Researcher: The target is large ribosomal subunit protein bL9 from Actinomycetota, possibly a single domain: MKLVLRSDVDGVGKKGDVVDVADGYGRNFLVPKGLAFVATAGAAQQAASMRRSRDVKDAAARAAAQEIASTLVPTVITISAKAGGEGKLFGSVTTADVAEAVQSQTGIEIDRRQIHLDEPIKTTGTHTVPAKLHSEVEFPITVEVVAL

The starting minibinder is: SGEARRQARKLLRMLDQIARFYGLERDPRMRRALRVVRRFVRRPSARLLRELRRAIRDLADSLDKASVAALLRAFARSVRQFYQAEVAARRRQ

Predicted structure:
């Protein structure tokens, strides 16, 4: 059956997309859950309006993410941590620690899940920490870890 | 001044990190921008500021990804603000 999505659905499509799904999936899950409605001739105009609304909201989200990136890229985030010899930390610096430091030093709130570390930081010095606030906005946060 | 030197080195590190993070180390426009910023931070001048801002604009205009181009333009504004602060500090002396 052909449906218009009201929301983003993983593996199916984005809000406003016209999709073709199994009848049972559409009738027993997507439509009753309010995630989609049946694609009729009038629904094509409604789908176009929903896509325009989605695109406006996505552009606003991207612009907000870009403004944060433009602020953070030139900023060095300093984190003090206890270190032994040779610059090795006794503990580590995690994505949660980076997010907290960004907020305390800049006032910008970032979800730690939007910060990517392959592994926690275990050394002093300058580290490049990727953040992705939007699918099209990925940027480096410069973190300087200094010994206490 | 020591604060001005620290800010100049910070700008150089930031552009270098942008080059590394976005994989632009071999881009000739990025290489030009890096050469100009190195000269600019050693001896700031209005001529080098104009040359740097032009190099960054040319690089940003060449990139397909609008978010990276926007970051480079923001970097160029930070460089101009640094130079304007240097000029203002000299006038107070």

Modeller: All structures and binding effects here are computed, not measured.

Researcher: What about S to M at position 67 and S to V at position 78, in binder helix 4? S67 hydrogen-bonds to target Q66 and the E136 backbone, while S78 grazes target P74.

Modeller: The candidate comes out far behind in the prediction, with no reliable pose. Methionine lacks serine's hydroxyl and may crowd this polar spot.

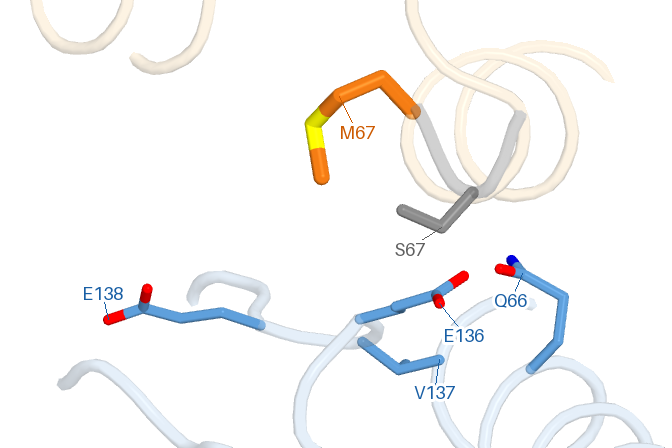
S to M at position 67 near target Q66 and E136, with old side chains gray, new ones orange and target residues blue. In every panel, a dashed line is a polar contact in that particular model; only those that persist from model to model count as bonds in the text.

Researcher: And S to A at position 67 with S to T at position 78?

Modeller: The predicted effect is strongly negative, and the placement is uncertain. Alanine is small, so the missing hydroxyl may matter more than bulk, though T78 could contribute.

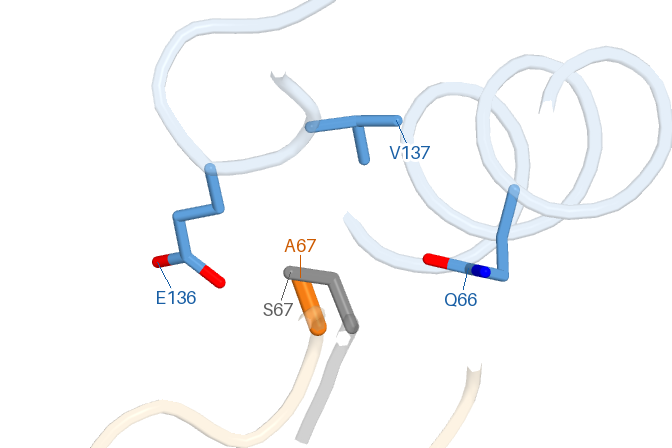
S to A at position 67 near target Q66, E136 and V137.

Researcher: In helix 1, consider K to R at position 10 and I to H at position 18. K10 brushes target P74 and T75, and I18 rests against target V73.

Modeller: This is far inferior by the score, without a dependable pose. Polar histidine may suit the valine poorly, but the two effects cannot be separated.

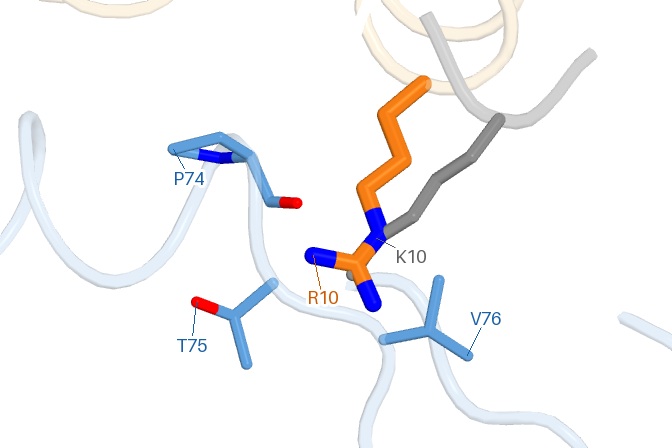
K to R at position 10 near target P74, T75 and V76.

Researcher: What of L to A at position 71 and A to L at position 74? L71 lies against target A69 and V73, and A74 just reaches target S70.

Modeller: They are predicted to be highly deleterious, leaving the binding mode unresolved. Extra bulk a turn away apparently cannot replace leucine's hydrophobic contact.

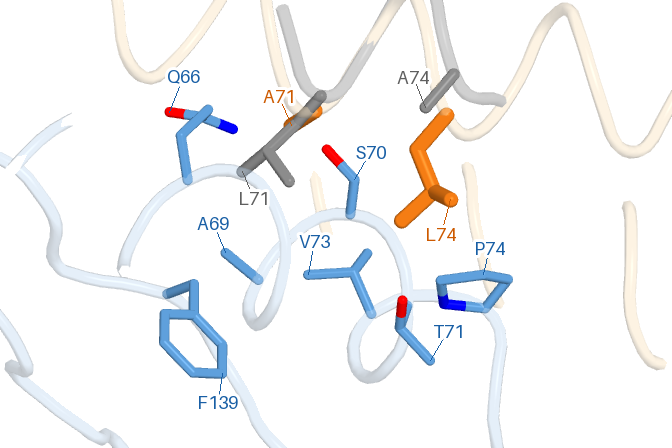
L to A at position 71 and A to L at position 74 near target A69, S70 and V73.

Researcher: Suppose it is L to M at position 71 with A to I at position 74.

Modeller: That falls well behind in the prediction, with no trustworthy pose. Methionine stays hydrophobic, so either leucine's shape matters or isoleucine crowds the target helix.

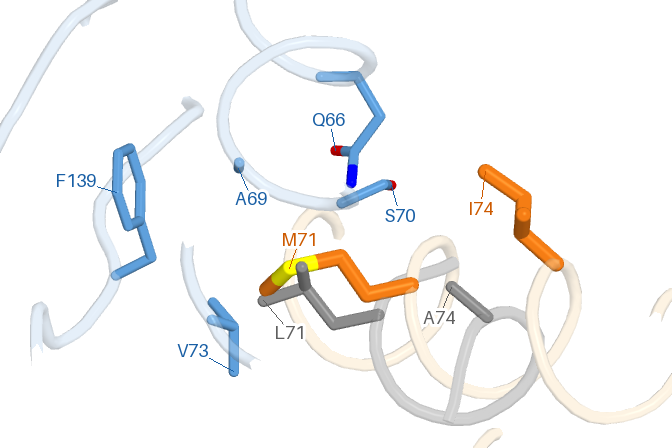
L to M at position 71 and A to I at position 74 near target A69, S70 and V73.

Researcher: How about K to M at position 65, a loop residue without lasting target contact, and L to P at position 71?

Modeller: By the score it is greatly inferior, and no clear complex emerges. Proline lacks a backbone amide hydrogen and probably distorts helix 4.

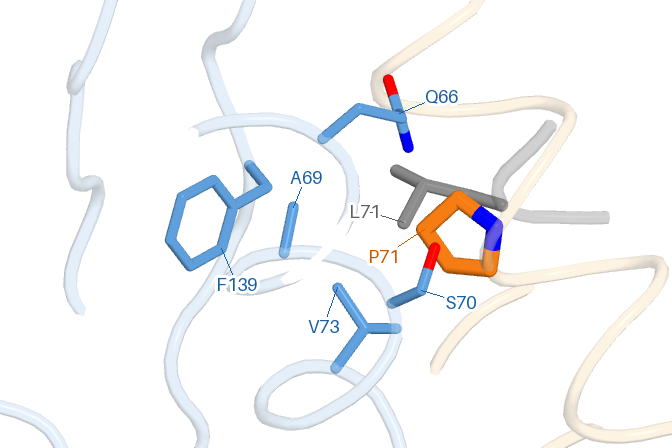
L to P at position 71 near target A69 and V73.

Researcher: Take Q to R at position 17 and A to G at position 74. Q17 hydrogen-bonds to T128 and T142 on the target's strands.

Modeller: The predicted effect is sharply negative, and the pose is unreliable. Arginine may be too long for those threonines, while glycine tends to weaken helices.

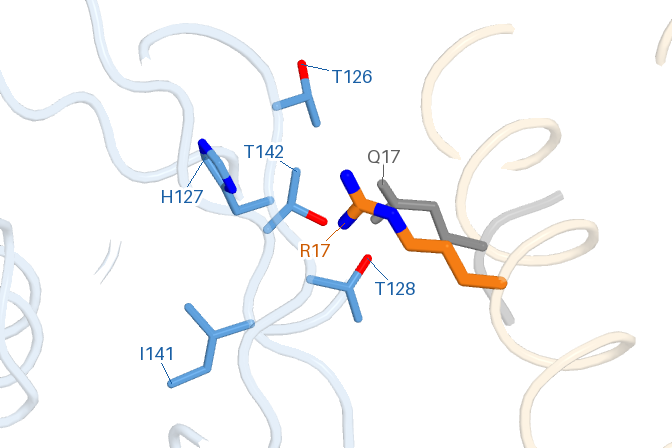
Q to R at position 17 near target T128 and T142.

Researcher: What about I to V at position 18 and Y to L at position 22? I18 contacts target V73, while Y22 meets target P140 and hydrogen-bonds to the E138 backbone.

Modeller: The pair comes out far behind in the prediction, with no settled placement. Valine shortens a hydrophobic contact and leucine has no side-chain hydrogen bond to offer, either of which could be costly.

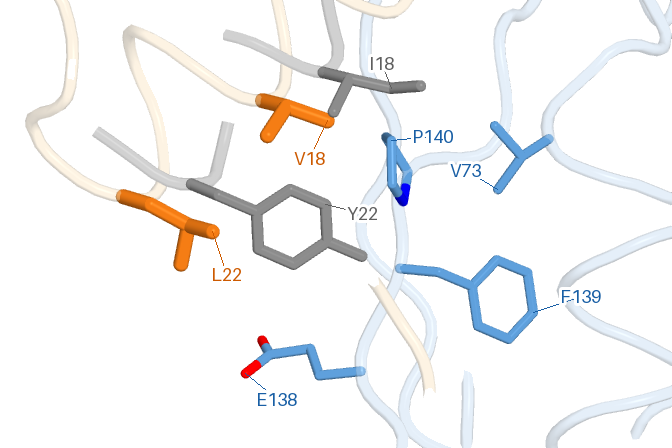
I to V at position 18 and Y to L at position 22 near target V73, E138 and P140.

Researcher: And S to T at position 67, beside target Q66, with L to K at position 71, beside target V73?

Modeller: This is predicted to be severely deleterious, without a credible pose. Threonine keeps a hydroxyl but adds a branch, and lysine brings charge to a nonpolar patch.

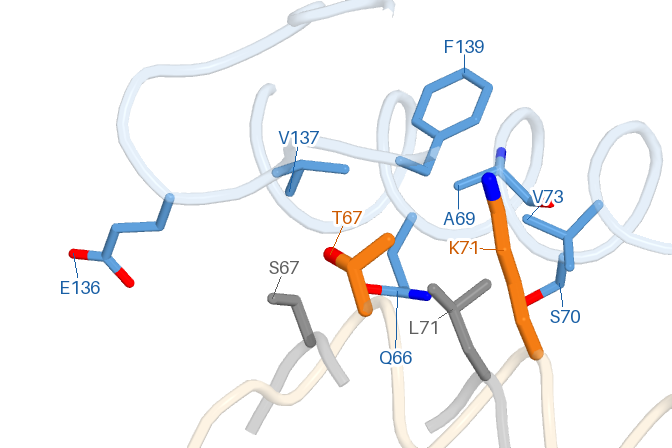
S to T at position 67 and L to K at position 71 near target Q66, V73 and E136.

Researcher: Consider M to L at position 14 with L to A at position 71. M14 sits against target V73 and P74.

Modeller: It is inferior by the score, and its pose is doubtful. Both substitutions shorten side chains around target V73, possibly leaving it poorly covered.

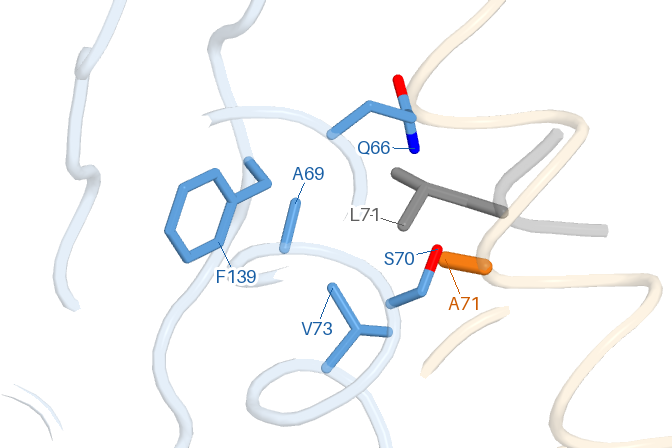
L to A at position 71 near target A69 and V73.

Researcher: What about M to A at position 14 with V to M at position 68? V68, in helix 4, has no consistent target contact.

Modeller: The candidate comes out ahead in the prediction and becomes the baseline. A14 only skims target V73 and P74, but M68 reaches target V73 and F139. Binder R13 now contacts target P74 and hydrogen-bonds to its backbone, while S67 loses its bond to target E136 and L71 loses target A69. The longer M68 plausibly fills hydrophobic space while alanine lets helix 1 settle, though neither is tested alone.

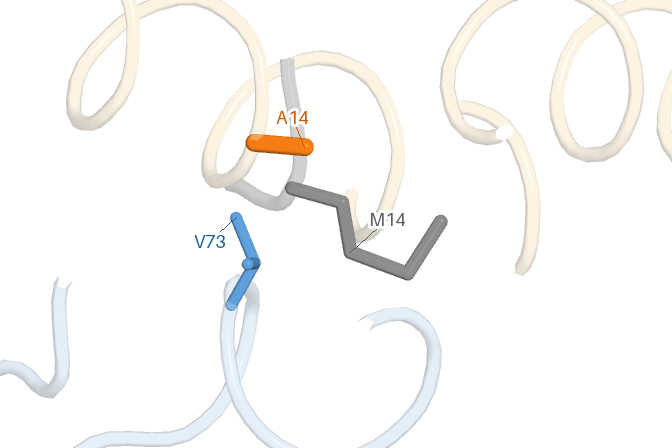
M to A at position 14 near target V73.

Researcher: From there, what of A to H at position 14 and Q to M at position 17? A14 has those faint contacts, and Q17 meets target P140 and hydrogen-bonds to T142.

Modeller: The predicted effect is heavily negative, and the binder sits differently. H14 hydrogen-bonds to target T128 and touches P140, while M17 lies across target P130 and E138 to P140. These contacts apparently cannot make up for the original arrangement and glutamine's bond.

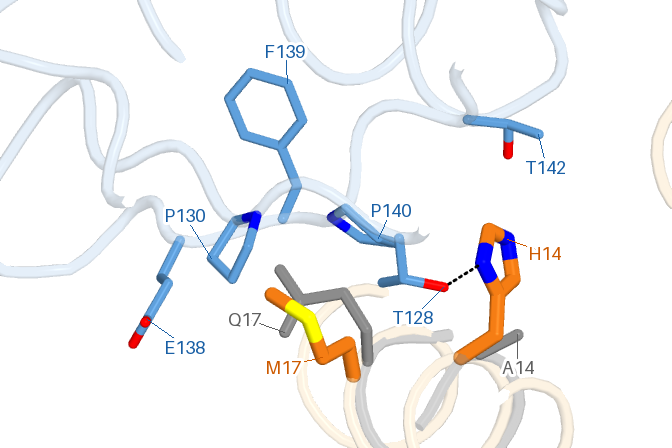
A to H at position 14 and Q to M at position 17 near target T128, P140 and T142.

Researcher: And M to L at position 68 with A to Y at position 70? M68 contacts target V73 and F139, and A70 grazes target Q66.

Modeller: They trail the baseline widely in the prediction, with no dependable placement. Leucine may lack methionine's reach, or tyrosine may be too bulky.

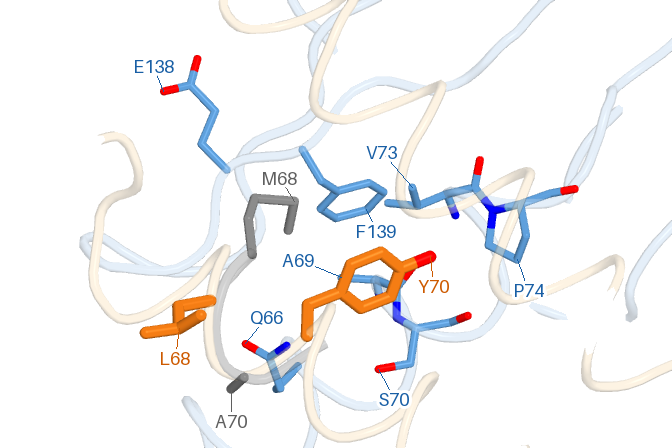
M to L at position 68 and A to Y at position 70 near target Q66, V73 and F139.

Researcher: What about K to R at position 10, where lysine brushes target P74, with A to E at position 70, beside target Q66?

Modeller: This is superior by the score and becomes the baseline. R10 hydrogen-bonds to the target's S70 backbone and leans on P74. E70 forms a salt bridge with target R62 and contacts Q66, and L71 regains target A69. The new polar links probably anchor both helices. R10 is evidently acceptable here, which casts suspicion on its earlier partner, H18.

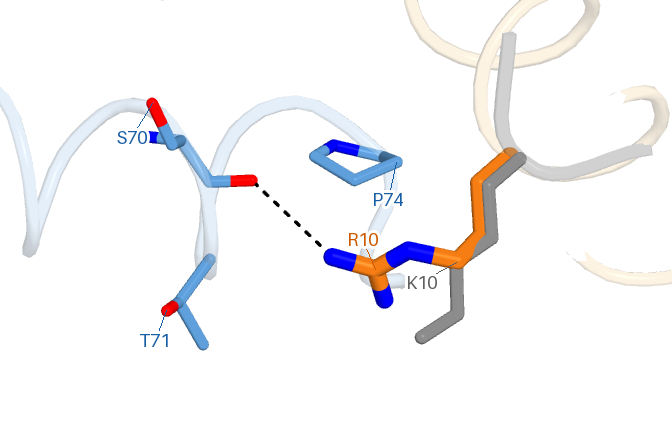
K to R at position 10 near target S70, T71 and P74.

Researcher: Consider Q to N at position 17 and K to S at position 65. Q17 contacts target P140 and bonds to T142, while K65 has no stable contact.

Modeller: The pair is predicted to be strongly deleterious. N17 hydrogen-bonds to target T128 and T142, and S65 remains uninvolved. The pose shifts: binder R10 and R13 leave target P74, with R10 meeting V76 and R13 meeting T126 and forming a salt bridge with E144. S67 loses target V137. The shorter amide may pull helix 1 out of position.

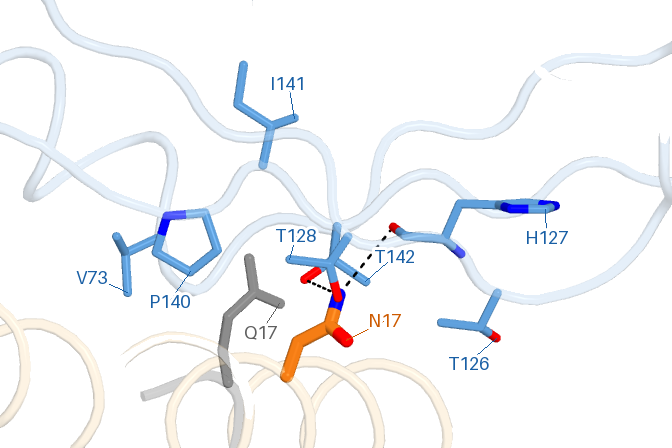
Q to N at position 17 near target T128, P140 and T142.

Researcher: And Q to K at position 17 with R to N at position 20, where arginine just reaches target T128?

Modeller: That lands far behind in the prediction, without a reliable pose. Lysine cannot both donate and accept hydrogen bonds as glutamine does, though N20 may also contribute.

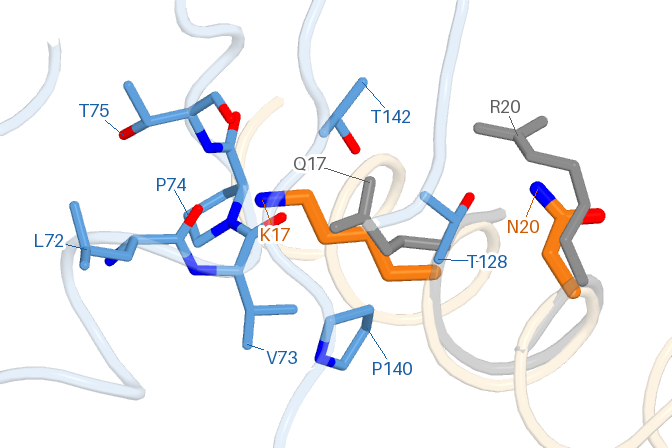
Q to K at position 17 and R to N at position 20 near target T128, P140 and T142.

Researcher: What of F to W at position 21 and S to E at position 67? F21 covers target T128, P130 and E138 to P140. S67 hydrogen-bonds to target Q66 and touches V137.

Modeller: By the score it is much inferior. W21 loses target E138 and F139. E67 keeps the backbone bond to target Q66 and gains one to the E138 backbone, but loses the side-chain bond to Q66 and the V137 contact. Both larger residues seem to fit less closely.

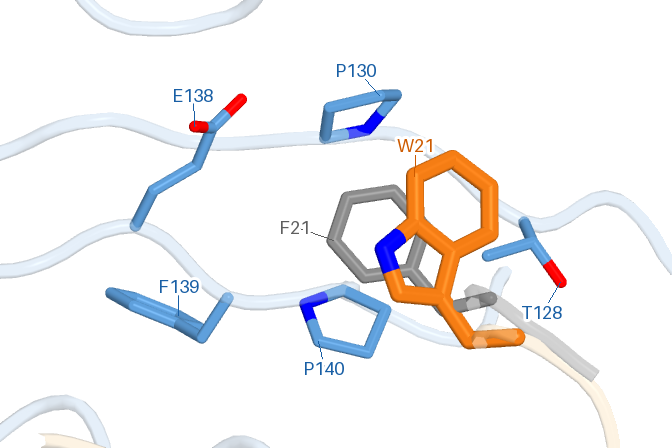
F to W at position 21 near target T128, P130 and E138 to P140.

Researcher: Which design is best overall?

Modeller: The one carrying R10, A14, M68 and E70, which is far ahead of the start in the prediction and has a confidently modelled interface: SGEARRQARRLLRALDQIARFYGLERDPRMRRALRVVRRFVRRPSARLLRELRRAIRDLADSLDKASMAELLRAFARSVRQFYQAEVAARRRQ

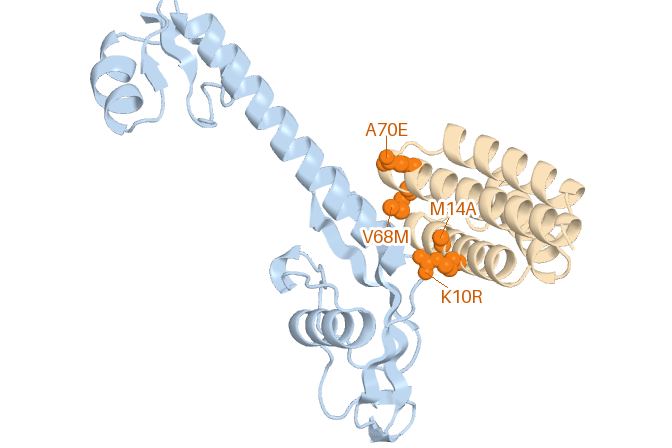
The final complex, with the target pale blue, the binder pale orange and the changed side chains as orange spheres.

Researcher: What does this target want from a binder?

Modeller: The predictions favor a hydrophobic center, with binder L71 on target A69 and V73, M68 on F139, F75 on P74, and F21 across P130 and P140, alongside a small residue at position 14. Around it they favor polar links of suitable length: Q17 to target T142, S67 to Q66, R10 to the S70 backbone and E70 to R62, with R13 against P74.

They argue against replacing binder Q17, S67 or L71, and more tentatively against altering I18, F21, Y22 or A74. Because the substitutions come in pairs, these preferences are inferences about individual positions.